User: Here are a target and a starting minibinder.

The target, a phosphatidylethanolamine-binding protein from the Patescibacteria group: MKIASPVFENNGNIPEKYTCDGEEINPPLEFSDVPENTKSLALIVDDPDAPIPGGFVHWIVFNIKPDIKEIKENAVPENAIQGITSEGKTGYVGPCPPSGIHHYQFKLYALDEMPDLDSSAKREDVEKSMEGHILDQAKLIGLYQRQ

The 94-residue binder: EFRRLRRELKRLQRKFERYLLRQMRKYRRRSPYLYKKYKQLYREFKAFERYVEENGAAAEDIEQLLEIHADSPELQREIRRLVRKWRRAEEAAQ

Structure prediction before any mutation:
């Protein structure tokens, strides 16, 4: 399984448009080679370079239909559910590193079930529900440093 | 001993929050760049507070407040002092 973006390469720079210094909207994402027996996809975007236990969670999207091949810019897949970020609410939080270059992880998971969670779910709830159900996973890393 | 230390931590958290909010107000119109910097530091601080409320604190967790940069030597000194007290209490409880 693979996750990519048409607007930045793995370990490449995230365009300012998708950060706190721009429009602060999610970048477009593309999925490929999803396992045949996948029942749902989950996406967790976080910053392990943030100085808090477990890093800063920027976006949580789950119950993504397994036939979805992309997330469009500034969009959430139909019928998918967004979880609670480290901002304390749902929705994409743009990269905004207070200093230095941070590595933003776009982590995609293929699951053999659909998690029984709602929009109050945090990263830990989603990760716990995924235990024993992950068929495959992939990661796209984007870099950002404020000018 | 930990009851007293937990009260000290809450007091320190309130001081830290007030400091970050003051920086955000200071820069709101003067510097969009610095405003967004302190806004992100405030978000990280609130995430730290939620972590501590849900999981309790170890000395290592409190020490991470130093990395959520406050350009306040007073706050940094208070954090370091609390970390030392907390570590001593953890060692005594073993």
């Amino acid at each position: 399984m693979k996750i990519a973006s048409p607007v930045f390469e793995n370990n490449g720079n995230i365009p300012e448009k998708y950060t706190c210094d721009g429009e602060e909207i999610n970048p477009p994402l593309e999925f490929s080679d999803v396992p045949e027996n996948t029942k749902s996809l989950a996406l967790i975007v976080d910053d392990p370079d943030a100085p808090i236990p477990g890093g800063f969670v920027h976006w949580i999207v789950f119950n993504i239909k397994p036939d979805i091949k992309e997330i469009k810019e500034n969009a959430v897949p139909e019928n998918a559910i967004q979880g609670i970020t480290s901002e304390g609410k749902t929705g994409y939080v743009g990269p905004c590193p207070p200093s230095g270059i941070h590595h933003y992880q776009f982590k995609l998971y293929a699951l053999d079930e659909m998690p029984d969670l709602d929009s109050s779910a945090k990263r830990e709830d989603v990760e716990k529900s995924m235990e024993g159900h992950i068929l495959d996973q992939a990661k796209l890393i984007g870099l950002y440093q404020r000018q | 001993e930990f009851r007293r230390l937990r009260r000290e931590l809450k007091r320190l958290q309130r001081k830290f929050e007030r400091y970050l909010l003051r920086q955000m107000r200071k820069y709101r119109r003067r510097s969009p760049y610095l405003y967004k910097k302190y806004k992100q530091l405030y978000r990280e601080f609130k995430a730290f507070e939620r972590y501590v409320e849900e999981n309790g604190a170890a000395a290592e967790d409190i020490e991470q407040l130093l990395e959520i940069h406050a350009d306040s030597p007073e706050l940094q000194r208070e954090i370091r002092r609390l970390v030392r007290k907390w570590r001593r209490a953890e060692e005594a409880a073993q």

Where do they meet?

Advisor: The site on the target is mostly loops, including P51, I52 and P53, the stretch from C96 to P98, and C20, S86, E87, K122, R146 and Q147. A strand contributes F56. The binder faces it with helices 2 and 3. All the structures here, and every gain, loss or neutral effect, are computed estimates rather than measurements.

User: The first trial is F45L, at a helix 2 position with no steady target contact. How does it stack up against the starting binder?

Advisor: Roughly level, by prediction. Leucine makes no steady contact either. Around the target's P53, the binder's F48 and D61 gain contact and its Q64 loses it, to little net effect. The starting sequence remains the best design so far.

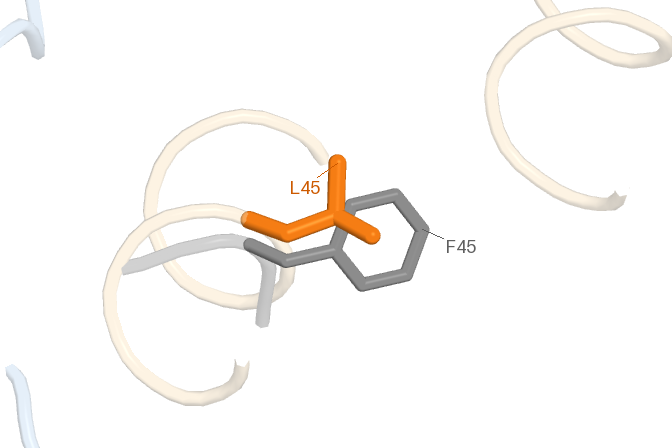
F45L, with no target residue near enough to draw; close-ups show the old side chain in gray, the new in orange and target residues in blue. Throughout, dashed lines are the polar contacts of just the one model drawn; the text counts only contacts that most of the models share.

User: The binder's K37, in helix 2, rests against the target's P98. How should K37H be ranked?

Advisor: Level with the best design so far in the predictions, so it is not kept. Histidine stays against P98 and hydrogen-bonds to its backbone, while the binder's E44 reaches the target's P51. An exposed hydrogen bond competes with water, which may explain why it adds so little.

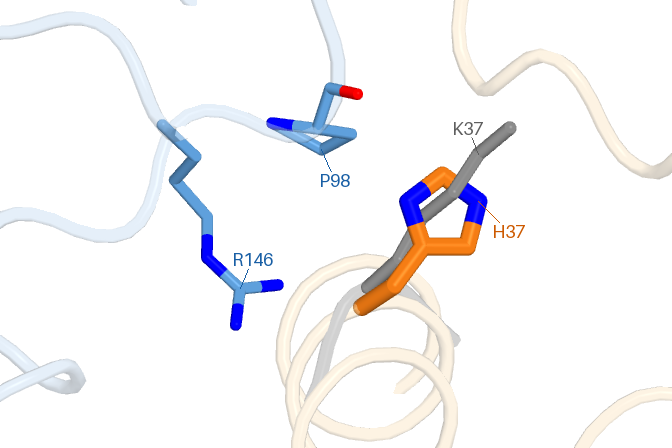
K37H beside the target's P98 and R146.

User: Q40, also in helix 2, touches the target's C96 and P98. Does Q40L push affinity up or down?

Advisor: Down, and steeply, the predictions say. The complex can no longer be modelled with confidence, so there are no new contacts to interpret. Glutamine's polar tip or unbranched shape may matter here, and it stays.

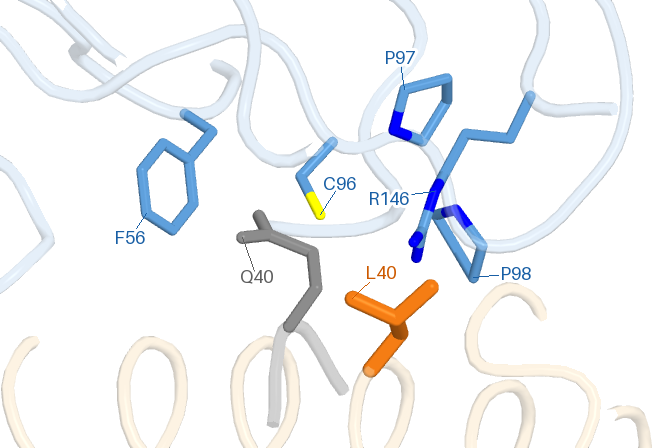
Q40L with the target's F56, C96, P97, P98 and R146.

User: Suppose R28A were introduced in helix 1, where the arginine has no lasting contact with the target. What would happen to binding?

Advisor: Little change is expected. Alanine is also out of contact, and losing a positive charge away from the interface seems not to matter. The mutation is left out.

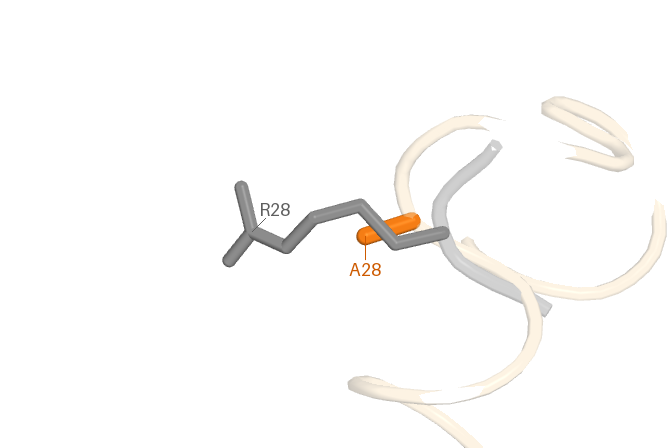
R28A, with no target residue close enough to show.

User: The binder's L41 lies against the target's P98 from helix 2. Does L41Q sacrifice binding strength?

Advisor: No, predicted strength is preserved, though without a gain L41 stays. Glutamine still meets P98, and the binder's E44 picks up the target's P51. Glutamine's methylene groups can probably cover the proline ring about as usefully as leucine does.

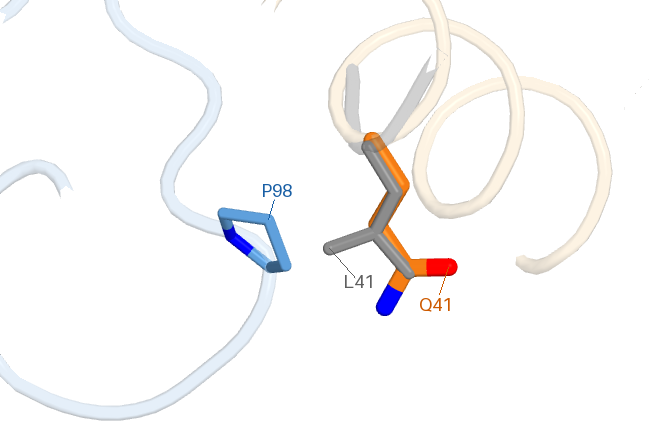
L41Q next to the target's P98.

User: K36, in helix 2, hydrogen-bonds to the backbone of the target's C20. How does K36P compare with the best design so far?

Advisor: It is predicted to fall behind and is dropped. Proline touches the target's R146 instead, the bond to C20 disappears, and the binder's Q64 loses the target's P53. Proline also lacks the backbone NH that a helix relies on, so the cost could come from the lost bond, a distorted helix, or both.

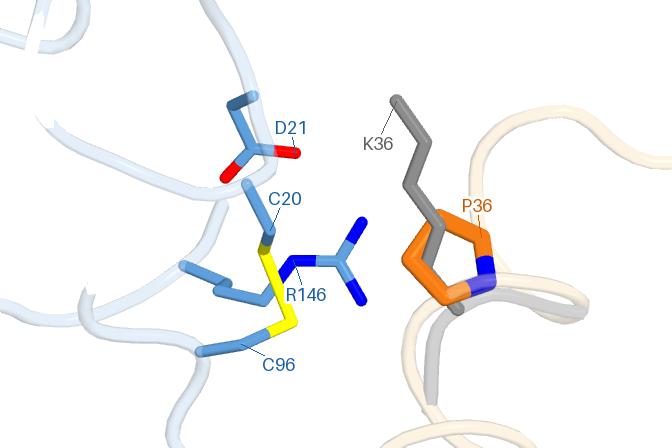
K36P among the target's C20, D21, C96 and R146.

User: In helix 3, Q64 contacts the target's I52 and P53. Where does Q64M rank?

Advisor: About level in modelled binding, so Q64 remains. Methionine keeps those neighbors and adds the target's P51. A flexible nonpolar side chain suits this hydrophobic loop, but apparently no better than glutamine does.

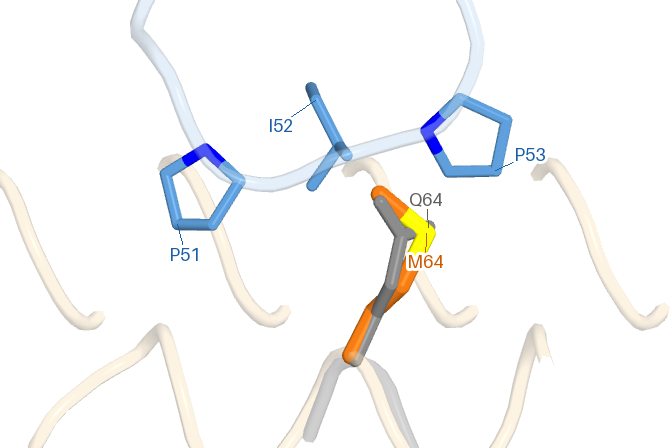
Q64M alongside the target's P51, I52 and P53.

User: The binder's Y33, in helix 2, leans on the target's R146 and Q147, and its backbone hydrogen-bonds to R146. Which way does Y33E move affinity?

Advisor: Sharply down, by prediction, and it is discarded. No reliable bound arrangement emerges. A glutamate near an arginine might look attractive, but it gives up the broad ring that probably holds this end of the interface together.

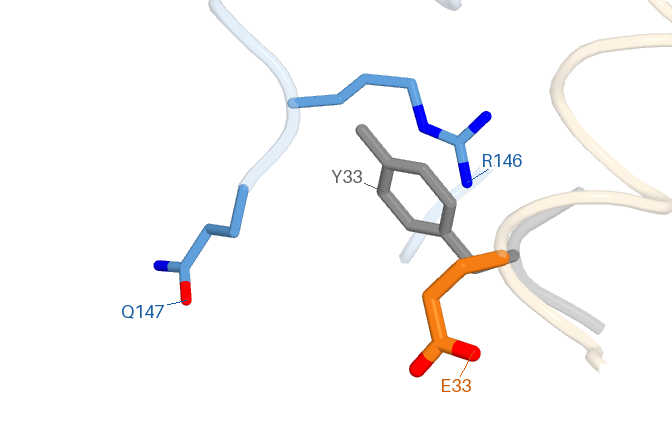
Y33E with the target's R146 and Q147.

User: E67, in helix 3, touches the target's P51. What would E67Q do?

Advisor: Probably very little, according to the predictions, and the design stays as it is. Glutamine has nearly the same shape and keeps the P51 contact, which suggests that the negative charge is dispensable.

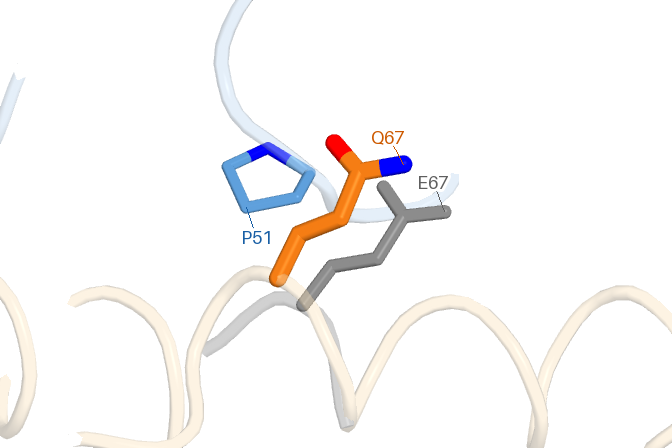
E67Q beside the target's P51.

User: Back to the binder's Y33, with its ring against the target's R146 and Q147. Does Y33K give up binding strength?

Advisor: Yes, a large loss is predicted, so tyrosine stays. Lysine retains the backbone hydrogen bond to R146 and adds one to the backbone of Q147, while the binder's D61 meets the target's P53. But the close packing against R146 and Q147 is gone. Since either charge fares badly here, the missing ring is the likeliest common cause.

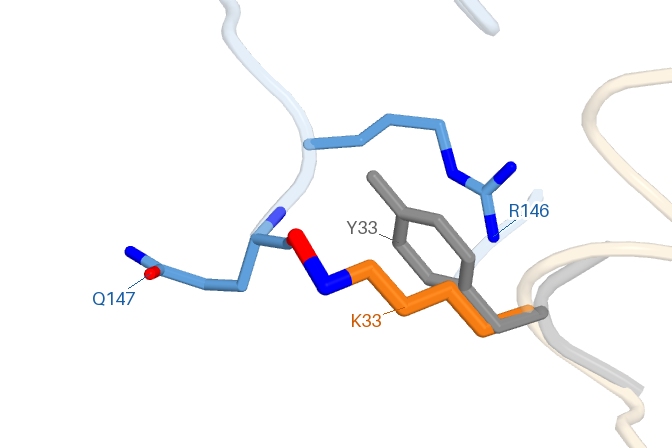
Y33K with the target's R146 and Q147.

User: R43, in helix 2, lies against the target's F56 and E87 and forms a salt bridge with E87. How does R43N stack up?

Advisor: Roughly even in the predictions, and it is not adopted. Asparagine still touches both residues and hydrogen-bonds to E87, though the binder's Q64 slips off the target's P53. The salt bridge appears replaceable.

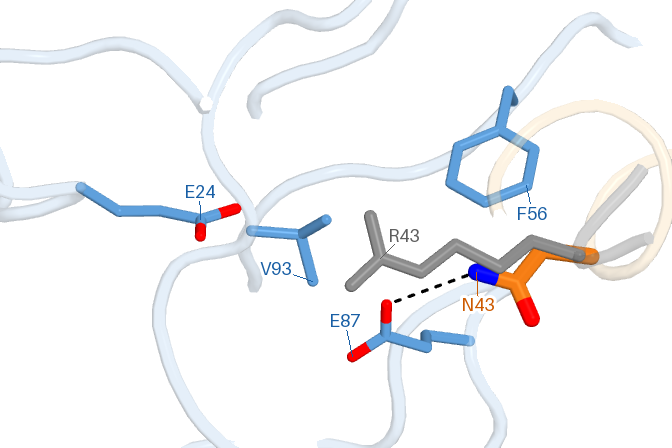
R43N near the target's E24, F56, E87 and V93.

User: The binder's Y51, further along helix 2, sits against the target's P53. How should Y51M be ranked?

Advisor: Below the best design so far in predicted binding, so Y51 is retained. Methionine still reaches P53, and the contacts alone do not explain the drop. Aromatic rings stack well on proline, and a flexible chain may be a poorer substitute.

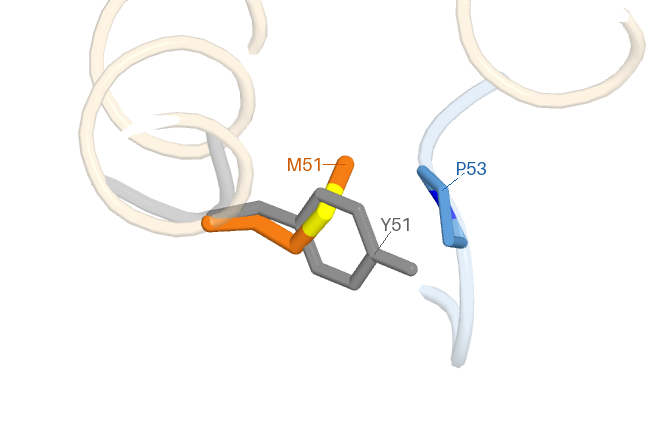
Y51M next to the target's P53.

User: What about Q40F, replacing the binder glutamine that touches the target's C96 and P98? Does affinity go up or down?

Advisor: Down, as modelled, and it is set aside. Phenylalanine keeps C96 and P98 and extends to the target's F56 and H58, while the binder's R43 gains a salt bridge with the target's E24. Broader contact does not rescue it. With leucine also losing, this spot seems to prefer a slender, polar side chain to a bulky hydrophobic one.

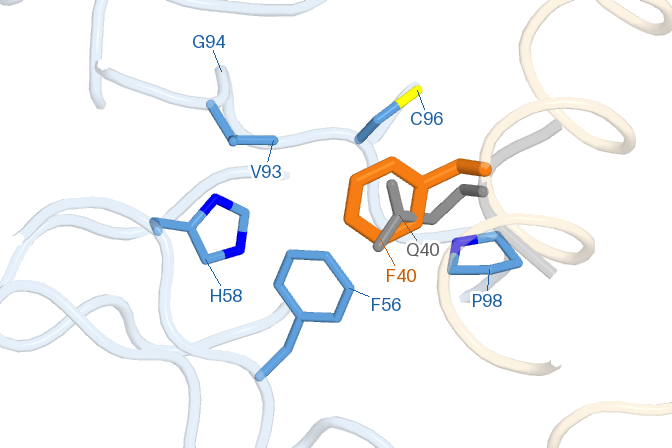
Q40F among the target's F56, H58, V93, G94, C96 and P98.

User: Suppose R43F were introduced, replacing the arginine that touches the target's F56 and pairs with its E87. What then?

Advisor: Binding is predicted to improve, and R43F becomes the best design so far. Phenylalanine lies against F56 and E87 without the salt bridge. The binder's K36 now nestles against the target's C20 and its Q40 reaches F56, although its R50 comes near the like-charged target residue K122. As asparagine merely matches arginine, the gain probably comes from the ring's fit against F56 rather than from removing the charge.

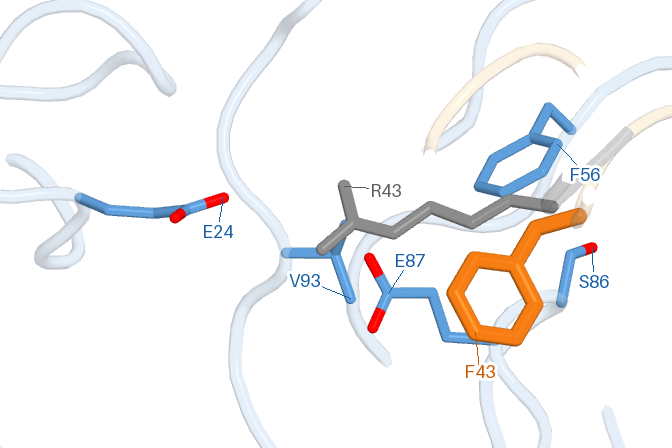
R43F with the target's E24, F56, S86, E87 and V93.

User: On that R43F design, the neighboring E44 touches the target's F56. Does E44Y cost binding strength?

Advisor: No, predicted strength improves, and R43F+E44Y is carried forward. Tyrosine spans the target's A50, P51, F56 and P98. In helix 3, the binder's D61 meets the target's P53 and its Q64 settles against P51 and I52. The binder's Q40 leaves F56, and its R50 no longer crowds K122. A large ring likely suits this mostly nonpolar hollow better than a carboxylate, which is costly to strip of water.

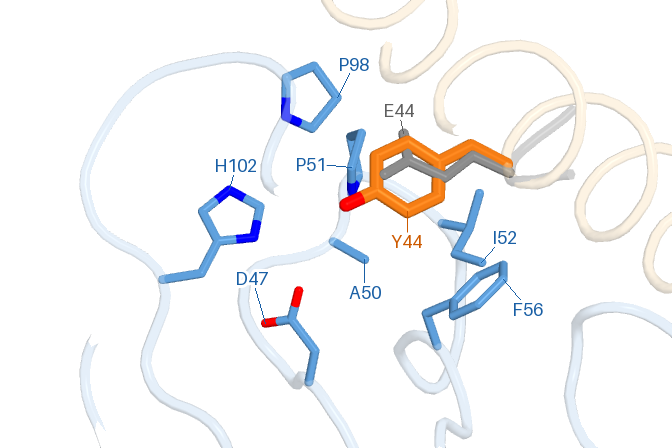
E44Y amid the target's D47, A50, P51, I52, F56, P98 and H102.

User: The binder's D61 now touches the target's P53. How does D61E compare with R43F+E44Y?

Advisor: The two are predicted to be about equal, so D61 stays. Glutamate keeps the same charge and the same P53 contact, and its extra length seems to find nothing useful.

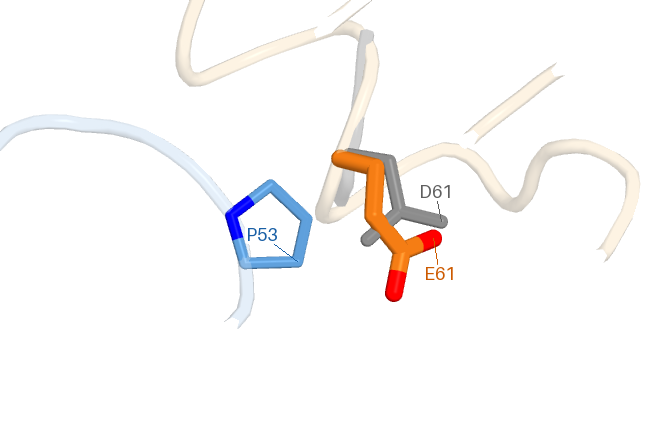
D61E beside the target's P53.

User: The binder's Y44 covers the target's A50, P51, F56 and P98. Where would Y44L rank?

Advisor: Below the best design so far, by prediction, so tyrosine is kept. Leucine holds P51, F56 and P98 but trades A50 for the target's I52. Hydrophobicity alone seems insufficient, and tyrosine's reach, flat face or hydroxyl may supply the difference.

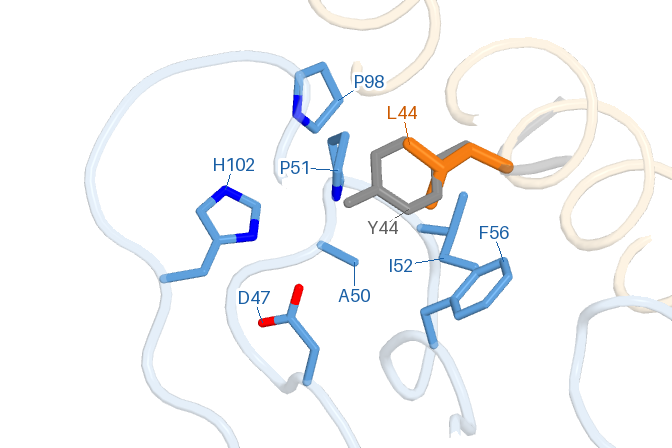
Y44L amid the target's D47, A50, P51, I52, F56, P98 and H102.

User: The binder's Q64 currently rests on the target's P51 and I52. Does Q64R raise or lower affinity?

Advisor: Neither, the predictions suggest, and it is not taken up. Arginine keeps both, adds the target's P53 and hydrogen-bonds to the backbone of I52, which the binder's A47 now touches too. As with methionine, added contact brings no clear gain, so this position appears tolerant of different long side chains.

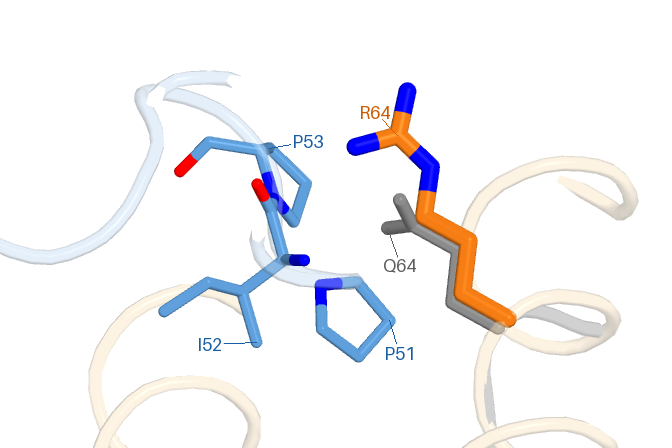
Q64R alongside the target's P51, I52 and P53.

User: Which design comes out best overall?

Advisor: R43F+E44Y, which is predicted to bind far better than the starting design, with a confidently modelled interface.

Its sequence is: EFRRLRRELKRLQRKFERYLLRQMRKYRRRSPYLYKKYKQLYFYFKAFERYVEENGAAAEDIEQLLEIHADSPELQREIRRLVRKWRRAEEAAQ

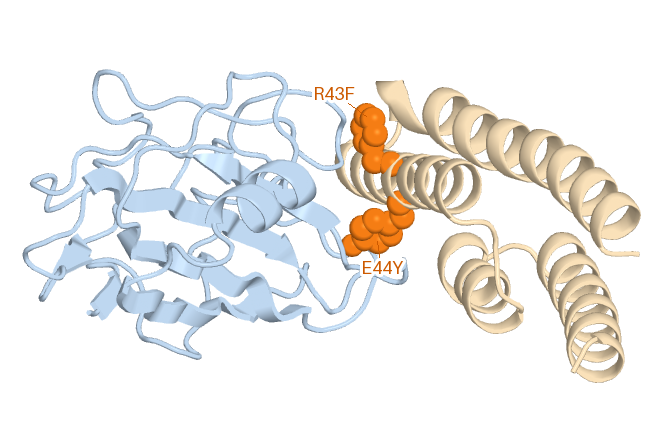
The final complex, with the target in pale blue, the binder in pale orange and the R43F+E44Y side chains as orange spheres.

User: So what does this target want from a binder?

Advisor: The predictions favor aromatic rings along helix 2. The binder's F43 lies against the target's F56 and E87, Y44 spans A50, P51, F56 and P98, Y33 covers R146 and Q147, and Y51 meets P53. Among these rings, the predictions favor polar Q40 against the target's C96 and P98, and K36 bonding to the backbone of C20. Binder positions 37, 41, 61, 64 and 67 also touch the target but tolerate the substitutions tried, with no clear gain.

The predictions argue against a charged residue at binder position 33, leucine or phenylalanine at 40, proline at 36, and trading tyrosine for leucine at 44 or methionine at 51. They reward a ring in the right place more than an extra hydrogen bond or simply wider contact.